# Side-Chain Replacements in a Minibinder Against an Isochorismatase Family Protein

The target is an isochorismatase family protein from Micrococcales; the sequence shown may be one domain of it. The binder is a small helical protein.

Target sequence: MTMHLEAPAALIVVDLQSATLASPFASPADDVVDVAAALVDAFHAHESVVVFAASTGTPRGQNAYGSEPRVFLPDHRVLAPALDVRESDVIVERAALSAFAGTDLAETLHDDGVTTVVVVGVATSFGVESTVRSAYDLGFHVVVASDAVTDLRAESNTHALTAVFPAIARVASSGDIVEALGRD

Starting binder: MTDEEREYAVELALDAVAAYSAVMREMGFDPDLYDLDDPEEADAFIDLFGPGLRRQLDEYRERRRRR

Computed backbone of the complex, before any changes:
């Protein structure tokens, strides 16, 4: 079965930045960055929209540990250099999980006529999942690149990819996504 | 490692813990167990994070050299 990306498609790269990449992910963060960078290159080559979402800190809501909000220093928001960020790319910054929360991302993608979003980055059950859920709620076709996400726990990554994302998105390899992008 | 580099690494580790706080603390990355003003304890905390944090420290050093 051949995968299809309903055009125009955009790539959303979630939180591949200095603060998050310091975390002890279940699979090597460098592998996720390398696959994301290859997808960025492919989307650039097809003149498709590329979005980089960066976290500026934590939201104000309490969690099980009652944490205070944290604001990340500018050097902690530095996007991974391998991503080859361009001036034409969209950058959104937020103190939230979802790339859509408190940002103009939905309006930006709508104005560009985007119908499909491909989501990559870290962590699978945090910023990635929240972004996927937001995009689904907003009416986008959503695709997650299974080899371009990771989580702190391997089982959390697997649960999201097998139990959560199939209900609200499609899950595909980066290779299948690049192939599908080239057909359109 | 310079004092400036150690300070960067500690603050970056604290941001990483905050980003995923409940999970990170359950996994044993609890900054409250360390006296981070003590360089030896700060180094021990930094070492918990392994190659991910080391990569980010190397990138910090590269950025400083280019400025």
């Amino acid at each position: 079965m051949t995968m299809h990306l309903e055009a125009p498609a955009a790539l959303i790269v979630v939180d591949l930045q200095s603060a998050t990449l310091a975390s002890p992910f279940a699979s090597p963060a460098d592998d996720v960055v390398d696959v994301a960078a290859a997808l960025v290159d492919a989307f650039h080559a097809h003149e498709s929209v590329v979005v980089f979402a960066a976290s500026t800190g934590t939201p104000r809501g309490q969690n099980a540990y009652g944490s205070e909000p944290r604001v990340f220093l500018p050097d902690h928001r530095v996007l991974a250099p391998a991503l080859d960020v361009r001036e034409s790319d969209v950058i959104v910054e937020r103190a939230a999980l979802s790339a859509f929360a408190g940002t103009d991302l939905a309006e930006t993608l709508h104005d560009d006529g985007v119908t499909t979003v491909v989501v990559v980055g870290v962590a699978t059950s945090f910023g990635v999942e929240s972004t996927v859920r937001s995009a689904y709620d907003l009416g986008f076709h959503v695709v997650v690149a299974s080899d371009a996400v990771t989580d702190l726990r391997a089982e959390s990554n697997t649960h999201a990819l097998t139990a959560v994302f199939p209900a609200i998105a499609r899950v595909a390899s980066s290779g299948d996504i690049v192939e599908a992008l080239g057909r359109d | 490692m310079t004092d400036e580099e150690r300070e960067y690494a500690v603050e970056l580790a604290l941001d990483a813990v905050a980003a995923y706080s409940a999970v990170m603390r359950e996994m044993g990355f609890d900054p409250d167990l360390y006296d981070l003003d003590d360089p030896e304890e700060a180094d021990a905390f930094i070492d918990l994070f392994g190659p991910g944090l080391r990569r980010q420290l190397d990138e910090y050093r590269e950025r400083r050299r280019r400025r």

Structures and outcomes alike are computed, not measured: each effect comes from comparing a structure prediction model's interface scores. Whether any of these designs binds in reality is unknown.

## The site

The target surface mixes three kinds of chemistry. Small helical residues (Ser18, Ala19, Ala22) lie near His76. A nonpolar patch is formed by Pro24, Phe126 and Leu152. Around these sit polar and charged groups: Asp30, Asn63, Arg70 and Asp75.

In the starting model, binder helix 1 uses Leu12 against the small residues and Asp15 in a salt bridge with target Arg70. Tyr20, in the loop that follows, reaches the nonpolar patch. Helix 2 runs over that patch and target Tyr65, while helix 4 lies along target Ala22, Asp30 and Pro81. The starting binder is the first template; a candidate replaces it only if its predicted binding is better.

## Ala18→Asp/Tyr20→Phe/Val23→Leu

The predicted binding call for Ala18→Asp/Tyr20→Phe/Val23→Leu against the target is a loss, and the template stays. Tyr20 had packed among target Thr20, Ser23, Phe25, Ala123, Phe126 and Leu152, with a side-chain hydrogen bond to the backbone of Ala123. Phe20 keeps most of the packing but loses that bond and Ser23, as expected without a hydroxyl. Asp18 still packs on target Arg70, and Leu23 still covers Phe126, Leu152 and Arg153. The missing hydroxyl may contribute, but the three replacements are not separated.

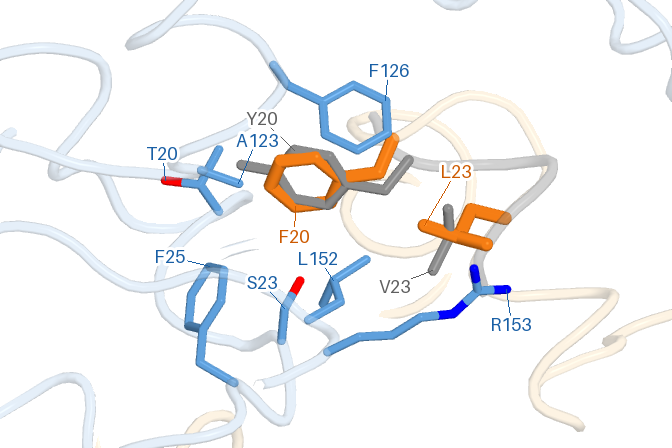
Tyr20→Phe and Val23→Leu near target Thr20, Ser23, Phe25, Ala123, Phe126, Leu152 and Arg153, with old side chains gray, new ones orange and target residues blue. Dashes in these pictures mark polar contacts in a single prediction; the text follows the consensus of the predictions, so the two can differ.

## Phe29→Ile

When introduced into this binder, Phe29→Ile is predicted to improve binding to the target, and the candidate becomes the template. Residue 29 sits in the loop after helix 2. Both Phe and the smaller, still nonpolar Ile pack on target Pro24, so the direct contact does not explain the gain. Nearby, binder Met24 picks up target Ser23 while Met27 lets go of Leu152, a mixed exchange that leaves the cause open.

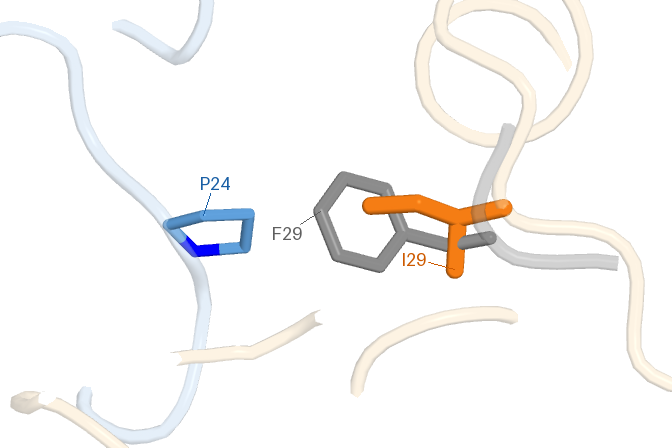
Phe29→Ile beside target Pro24.

## Tyr8→Asn/Leu12→Tyr

Tyr8→Asn/Leu12→Tyr vs. the template (predicted binding): large advantage to the template, which is kept. Both positions are on helix 1. In the template, Tyr8 packs on target Asp75 and His76, and Leu12 nestles against Ser18, Ala19, Ala22 and His76. The model finds no reliable placement for the variant, so there are no new contacts to interpret. One plausible inference is that Tyr12 is too large for a spot lined by small residues, though the loss of Tyr8 may matter as much.

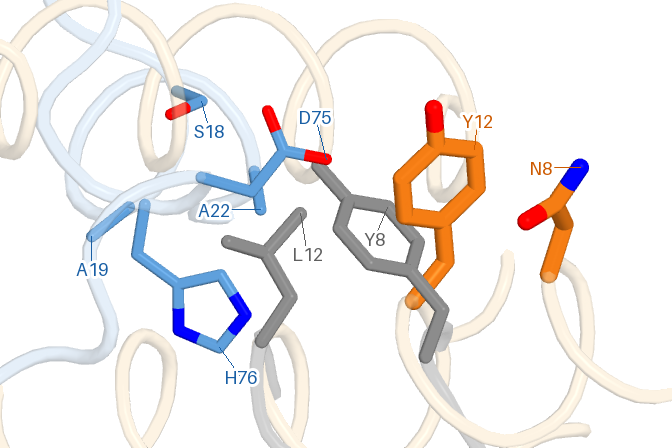
Tyr8→Asn and Leu12→Tyr, laid onto the earlier design's pose, near target Ser18, Ala19, Ala22, Asp75 and His76.

## Leu12→Phe/Arg55→Ile

What is modeled in this case is Leu12→Phe/Arg55→Ile, and it appears to impair binding to the target severely. The template stands. Leu12 again gives up its place among target Ser18, Ala19, Ala22 and His76, this time to a larger aromatic ring. On helix 4, Arg55 had formed a salt bridge with target Asp30, which uncharged Ile cannot do. Either change could be harmful; the pair leaves them unresolved, and the predicted pose is too uncertain to help.

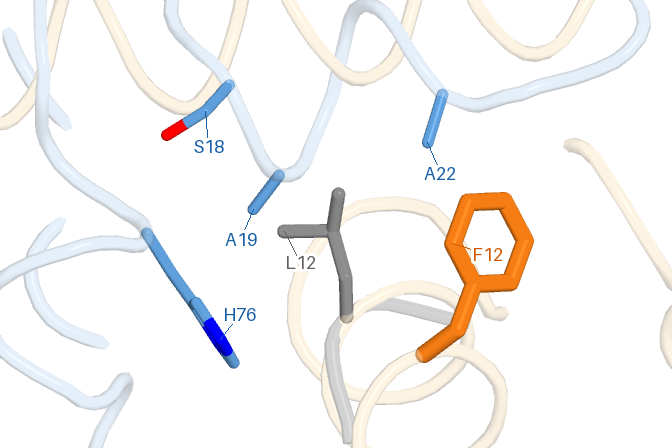
Leu12→Phe, laid onto the earlier design's pose, near target Ser18, Ala19, Ala22 and His76.

## Glu11→Trp

Tried Glu11→Trp; binding to the target drops sharply, per model, so the template is unchanged. Glu11, on helix 1, had made a salt bridge with target Arg70, and its own backbone had hydrogen-bonded to the same residue. Trp is uncharged and much bulkier. Its size is a likely difficulty, but with no trustworthy docked arrangement this remains an inference.

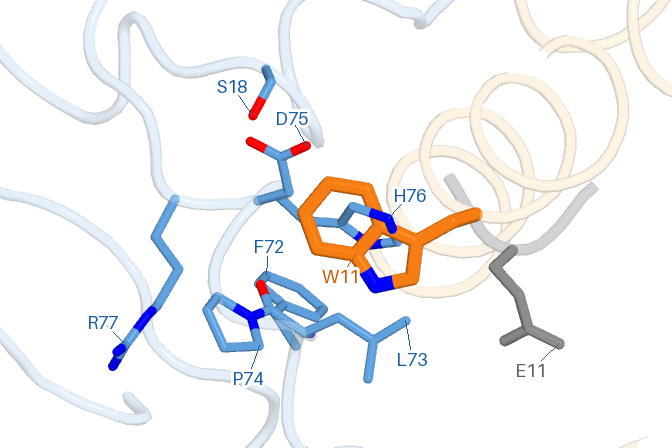
Glu11→Trp, laid onto the earlier design's pose, near target Ser18, Phe72, Leu73, Pro74, Asp75, His76 and Arg77.

## Ser21→Glu

Effect on predicted affinity, Ser21→Glu: strongly detrimental, and the template is retained. Ser21 opens helix 2 and had hydrogen-bonded to target Asn63 in the starting model. Glu is longer and negatively charged, yet it could also hydrogen-bond to a polar neighbor. The variant has no dependable pose, and the known contacts do not explain so large a loss.

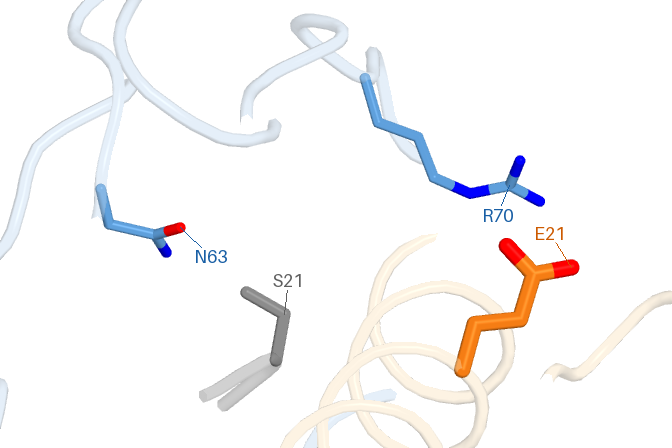
Ser21→Glu, laid onto the earlier design's pose, near target Asn63 and Arg70.

## Leu14→Met/Ile29→Val

The predicted binding call for Leu14→Met/Ile29→Val against the target is no change, so the template is not replaced. On helix 1, Leu14 only grazes target Arg70, and Met14 does the same. In the loop, Val29 loses the steady packing on target Pro24 that Ile29 had. All these side chains are nonpolar, which may be why the pair is tolerated, although offsetting effects cannot be excluded.

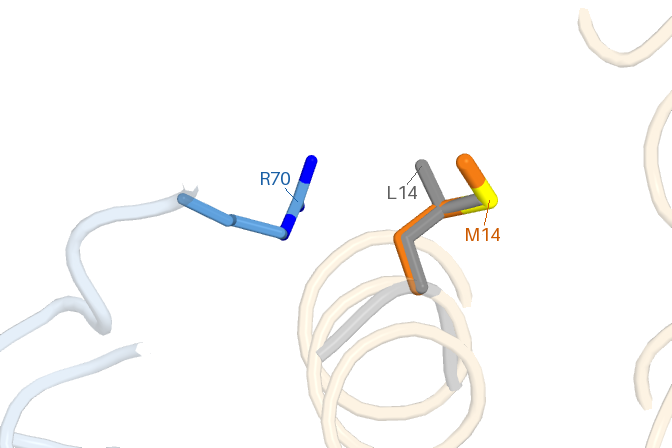
Leu14→Met near target Arg70.

## Leu14→Asp

When introduced into this binder, Leu14→Asp is predicted to impair binding to the target greatly. The template carries on. This replacement puts a negative charge where a nonpolar side chain had lightly touched target Arg70. Opposite charges might suggest a benefit, but the model gives no convincing complex. The slight contact of Leu14 cannot account for the size of the loss; the position may simply disfavor charge.

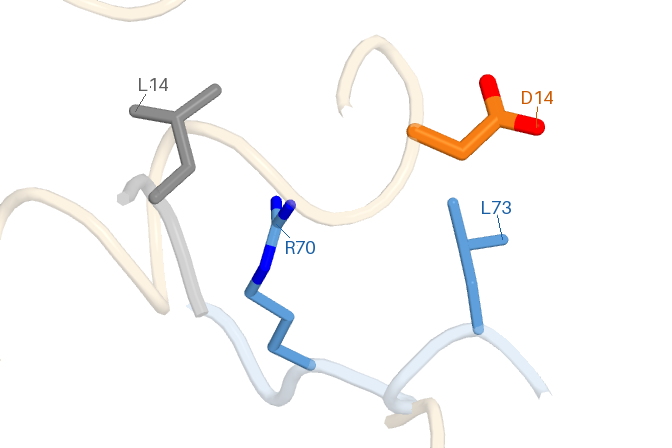
Leu14→Asp, laid onto the earlier design's pose, near target Arg70 and Leu73.

## Leu12→Val/Ala19→Asn/Tyr20→Leu

Leu12→Val/Ala19→Asn/Tyr20→Leu vs. the template (predicted binding): large advantage to the template, which remains. Val12 is smaller than the Leu that filled the space by target Ser18, Ala19, Ala22 and His76. Binder Ala19 had lightly touched target Thr58, Phe72 and Phe126, and Asn there is larger and polar. Leu20 lacks both the aromatic ring and the hydroxyl of Tyr20, so it cannot repeat the side-chain bond to the backbone of Ala123. That is a plausible part of the loss, but the three changes are inseparable and the pose is unreliable.

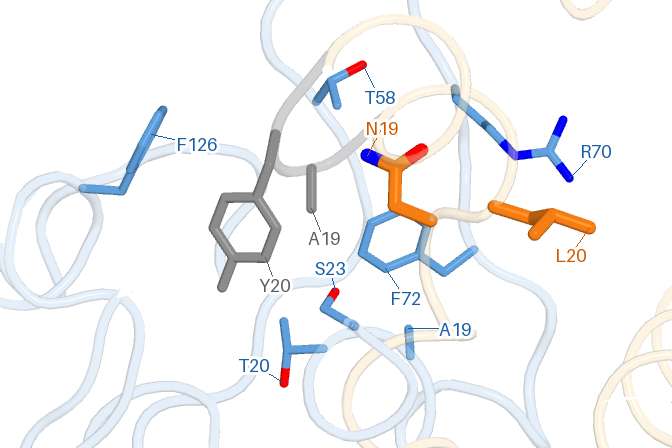
Ala19→Asn and Tyr20→Leu, laid onto the earlier design's pose, near target Ala19, Thr20, Ser23, Thr58, Arg70, Phe72 and Phe126.

## Glu11→Thr/Gly52→Ser/Asp58→Glu

What is modeled in this case is Glu11→Thr/Gly52→Ser/Asp58→Glu, and it appears to enhance binding to the target. The candidate becomes the template. Thr11 gives up the salt bridge with target Arg70 and only skims Arg70, Leu73 and His76. On helix 4, Ser52 packs on target Ala22 and hydrogen-bonds to the backbone of Ser23, which Gly, having no side chain, could not do. Residue 58 has no steady target contact before or after. The new Ser52 bond is a reasonable candidate for the gain, but no variant isolates it.

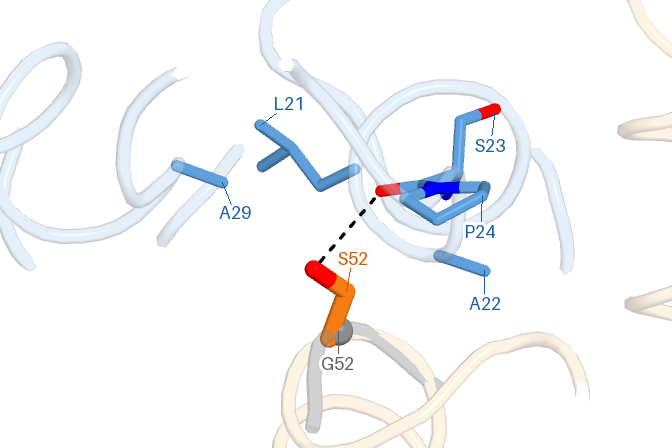
Gly52→Ser near target Leu21, Ala22, Ser23, Pro24 and Ala29.

## Ser21→Glu/Val23→Pro

Tried Ser21→Glu/Val23→Pro; binding to the target rises, per model, and this pair is carried forward in the new template. Both residues are on helix 2. Ser21 had only brushed target Asn63, whereas Glu21 hydrogen-bonds to Asn63 and Ser67 and packs on Tyr65. Pro23 keeps target Phe126 and Leu152 but releases Arg153. The longer polar side chain plausibly helps here. Since Ser21→Glu alone fared badly in an earlier template, its value seems to depend on context, whether Pro23 or the other changes made since.

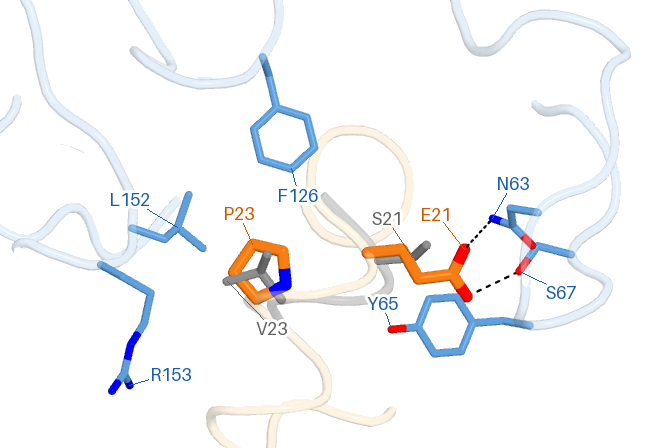
Ser21→Glu and Val23→Pro near target Asn63, Tyr65, Ser67, Phe126, Leu152 and Arg153.

## Leu14→Glu/Glu59→Leu

Effect on predicted affinity, Leu14→Glu/Glu59→Leu: strongly detrimental, leaving the template in place. Glu14 has no lasting target contact. On helix 4, Leu59 exchanges Glu59's packing on target Pro81 for a faint touch on Ile91. Elsewhere, Tyr8 loses its bond to the backbone of Asp75, Glu21 its bond to Asn63, and Leu53 its packing on Ala22. A charge at position 14 may again be unwelcome, but Glu59→Leu could share the blame.

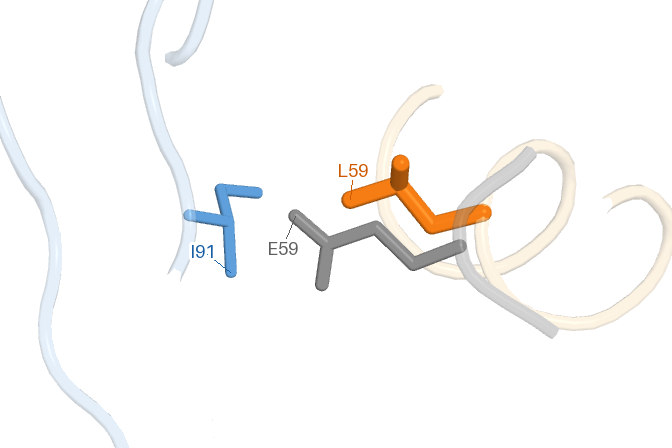
Glu59→Leu near target Ile91, with the old binder laid onto the new pose.

## Tyr8→Ser/Ala19→Ile

The predicted binding call for Tyr8→Ser/Ala19→Ile against the target is a loss; the template is kept. Tyr8 had packed on target Asp75 and His76 and hydrogen-bonded to the backbone of Asp75. The much smaller Ser8 holds no steady contact. Ile19 does gain packing on target Ala19, Thr20 and Phe72, yet Leu12 loses Ser18 and Leu53 loses Ala22. Losing Tyr8's ring is a likely cost, although Ile19 may contribute.

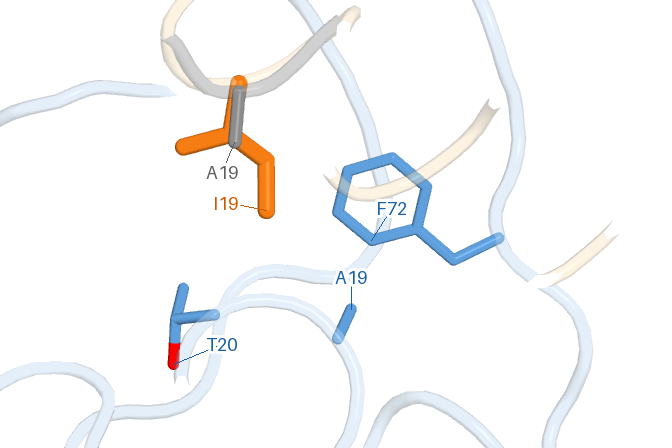
Ala19→Ile near target Ala19, Thr20 and Phe72.

## Pro23→Glu/Ile29→Gln/Leu53→Glu

When introduced into this binder, Pro23→Glu/Ile29→Gln/Leu53→Glu is predicted to impair binding to the target drastically, and the template persists. Each replacement puts a polar or charged group where a nonpolar one had packed: Pro23 on target Phe126 and Leu152, Ile29 on Pro24, and Leu53 on Ala22. That mismatch in polarity is a sensible inference for the set as a whole. The model offers no firm pose, and the individual shares are unknown.

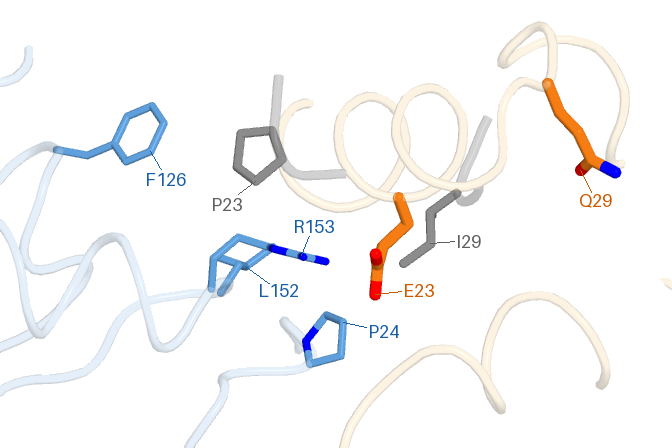
Pro23→Glu and Ile29→Gln, laid onto the earlier design's pose, near target Pro24, Phe126, Leu152 and Arg153.

## Phe49→Ala

Phe49→Ala vs. the template (predicted binding): advantage to the template, which holds its place. Phe49, on helix 3, had packed on target Pro24. The small Ala49 merely grazes Ala22, Ser23 and Pro24, and Tyr8 loses its contacts with Asp75 and His76. Asp15 and Ala16 gain some contacts, without compensating overall. As this is a single replacement, the loss traces to Phe49, probably through its lost nonpolar bulk.

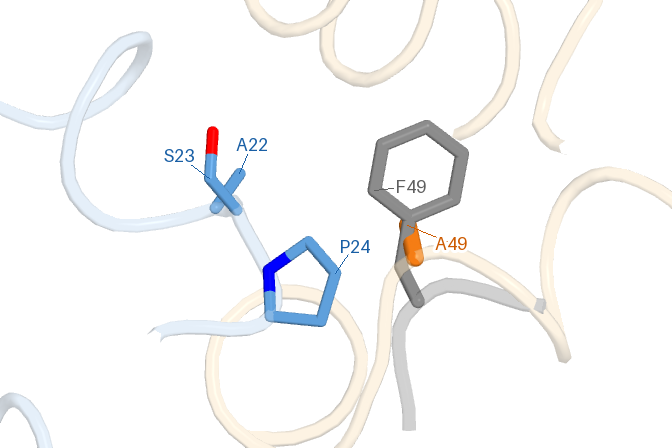
Phe49→Ala near target Ala22, Ser23 and Pro24.

## Asp15→Glu

What is modeled in this case is Asp15→Glu, and it appears to impair binding to the target heavily, so the template stays. Asp15, on helix 1, forms a salt bridge with target Arg70, hydrogen-bonds to His76 and packs on Phe72. Glu carries the same charge on a longer side chain, so length rather than charge is the probable problem. No credible pose shows what replaces those contacts.

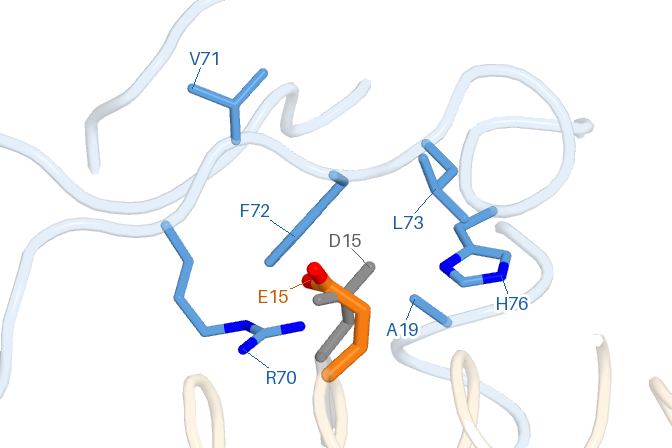
Asp15→Glu, laid onto the earlier design's pose, near target Ala19, Arg70, Val71, Phe72, Leu73 and His76.

## Leu12→Ile/Ala16→Phe

Tried Leu12→Ile/Ala16→Phe; binding to the target drops steeply, per model, and the template is not replaced. Ile12 keeps target Ser18, Ala19 and His76 but loses Ala22. Phe16 gains packing on Ser23, Pro24 and Leu152, where Ala16 had touched lightly. Meanwhile Tyr8 and Thr11 lose their hydrogen bonds, to the Asp75 backbone and to His76. The bulk of Phe16 may disturb its neighbors, but the pair does not prove it.

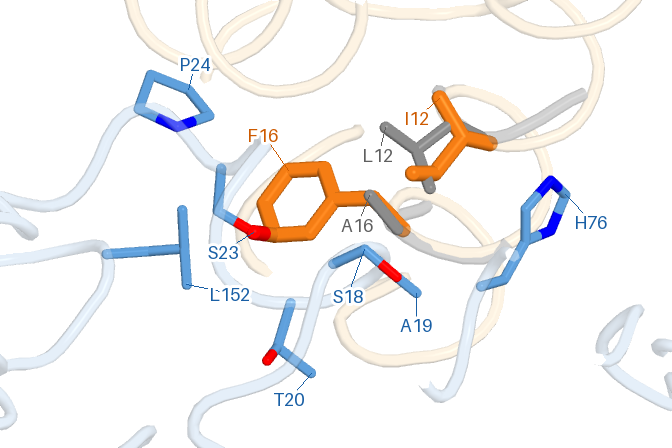
Leu12→Ile and Ala16→Phe near target Ser18, Ala19, Thr20, Ser23, Pro24, His76 and Leu152.

## The final design

The best design overall is the template formed with Ser21→Glu/Val23→Pro. It also carries Phe29→Ile and Glu11→Thr/Gly52→Ser/Asp58→Glu, and its predicted binding is far better than that of the starting binder.

Final binder: MTDEEREYAVTLALDAVAAYEAPMREMGIDPDLYDLDDPEEADAFIDLFGPSLRRQLEEYRERRRRR

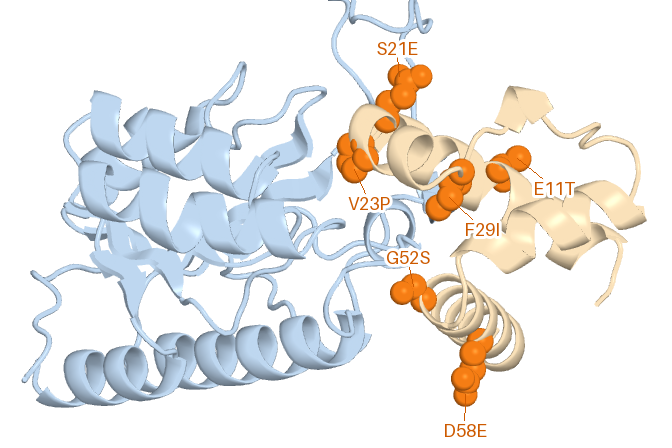
The whole final complex, with the target pale blue, the binder pale orange and the side chains that differ from the start shown as orange spheres.

## What this target wants from a binder

On helix 1, the predictions favor Asp15, whose length and charge suit target Arg70 and His76; even Glu is strongly disfavored. They favor Leu12 against the small residues near His76: Tyr, Phe, Val and Ile all appear in losing candidates, though always with other changes. Tyr8 and Tyr20 also look worth keeping, with the same reservation. Position 11 does not need its salt bridge, since Thr is accepted in an improved combination, while Trp is strongly disfavored. Position 14 is best left nonpolar: Asp alone is very costly, and Glu fails in a pair.

Around target Pro24, Phe126 and Leu152, the predictions favor nonpolar side chains. Phe49 matters on its own, Ile29 improves on Phe, and Pro23 belongs to a successful pair. Polar replacements at 23, 29 and 53 fail together, so their separate costs are unknown.

At the polar edge, Glu21 can engage target Asn63 and Ser67, but only in a suitable context. Ser52 may add a useful bond to the Ser23 backbone, and Arg55 offers a positive charge to target Asp30. The predictions advise against extra bulk at positions 16 and 19, with some doubt because both were tested in pairs. New contacts alone are a poor guide if they disturb those already in place.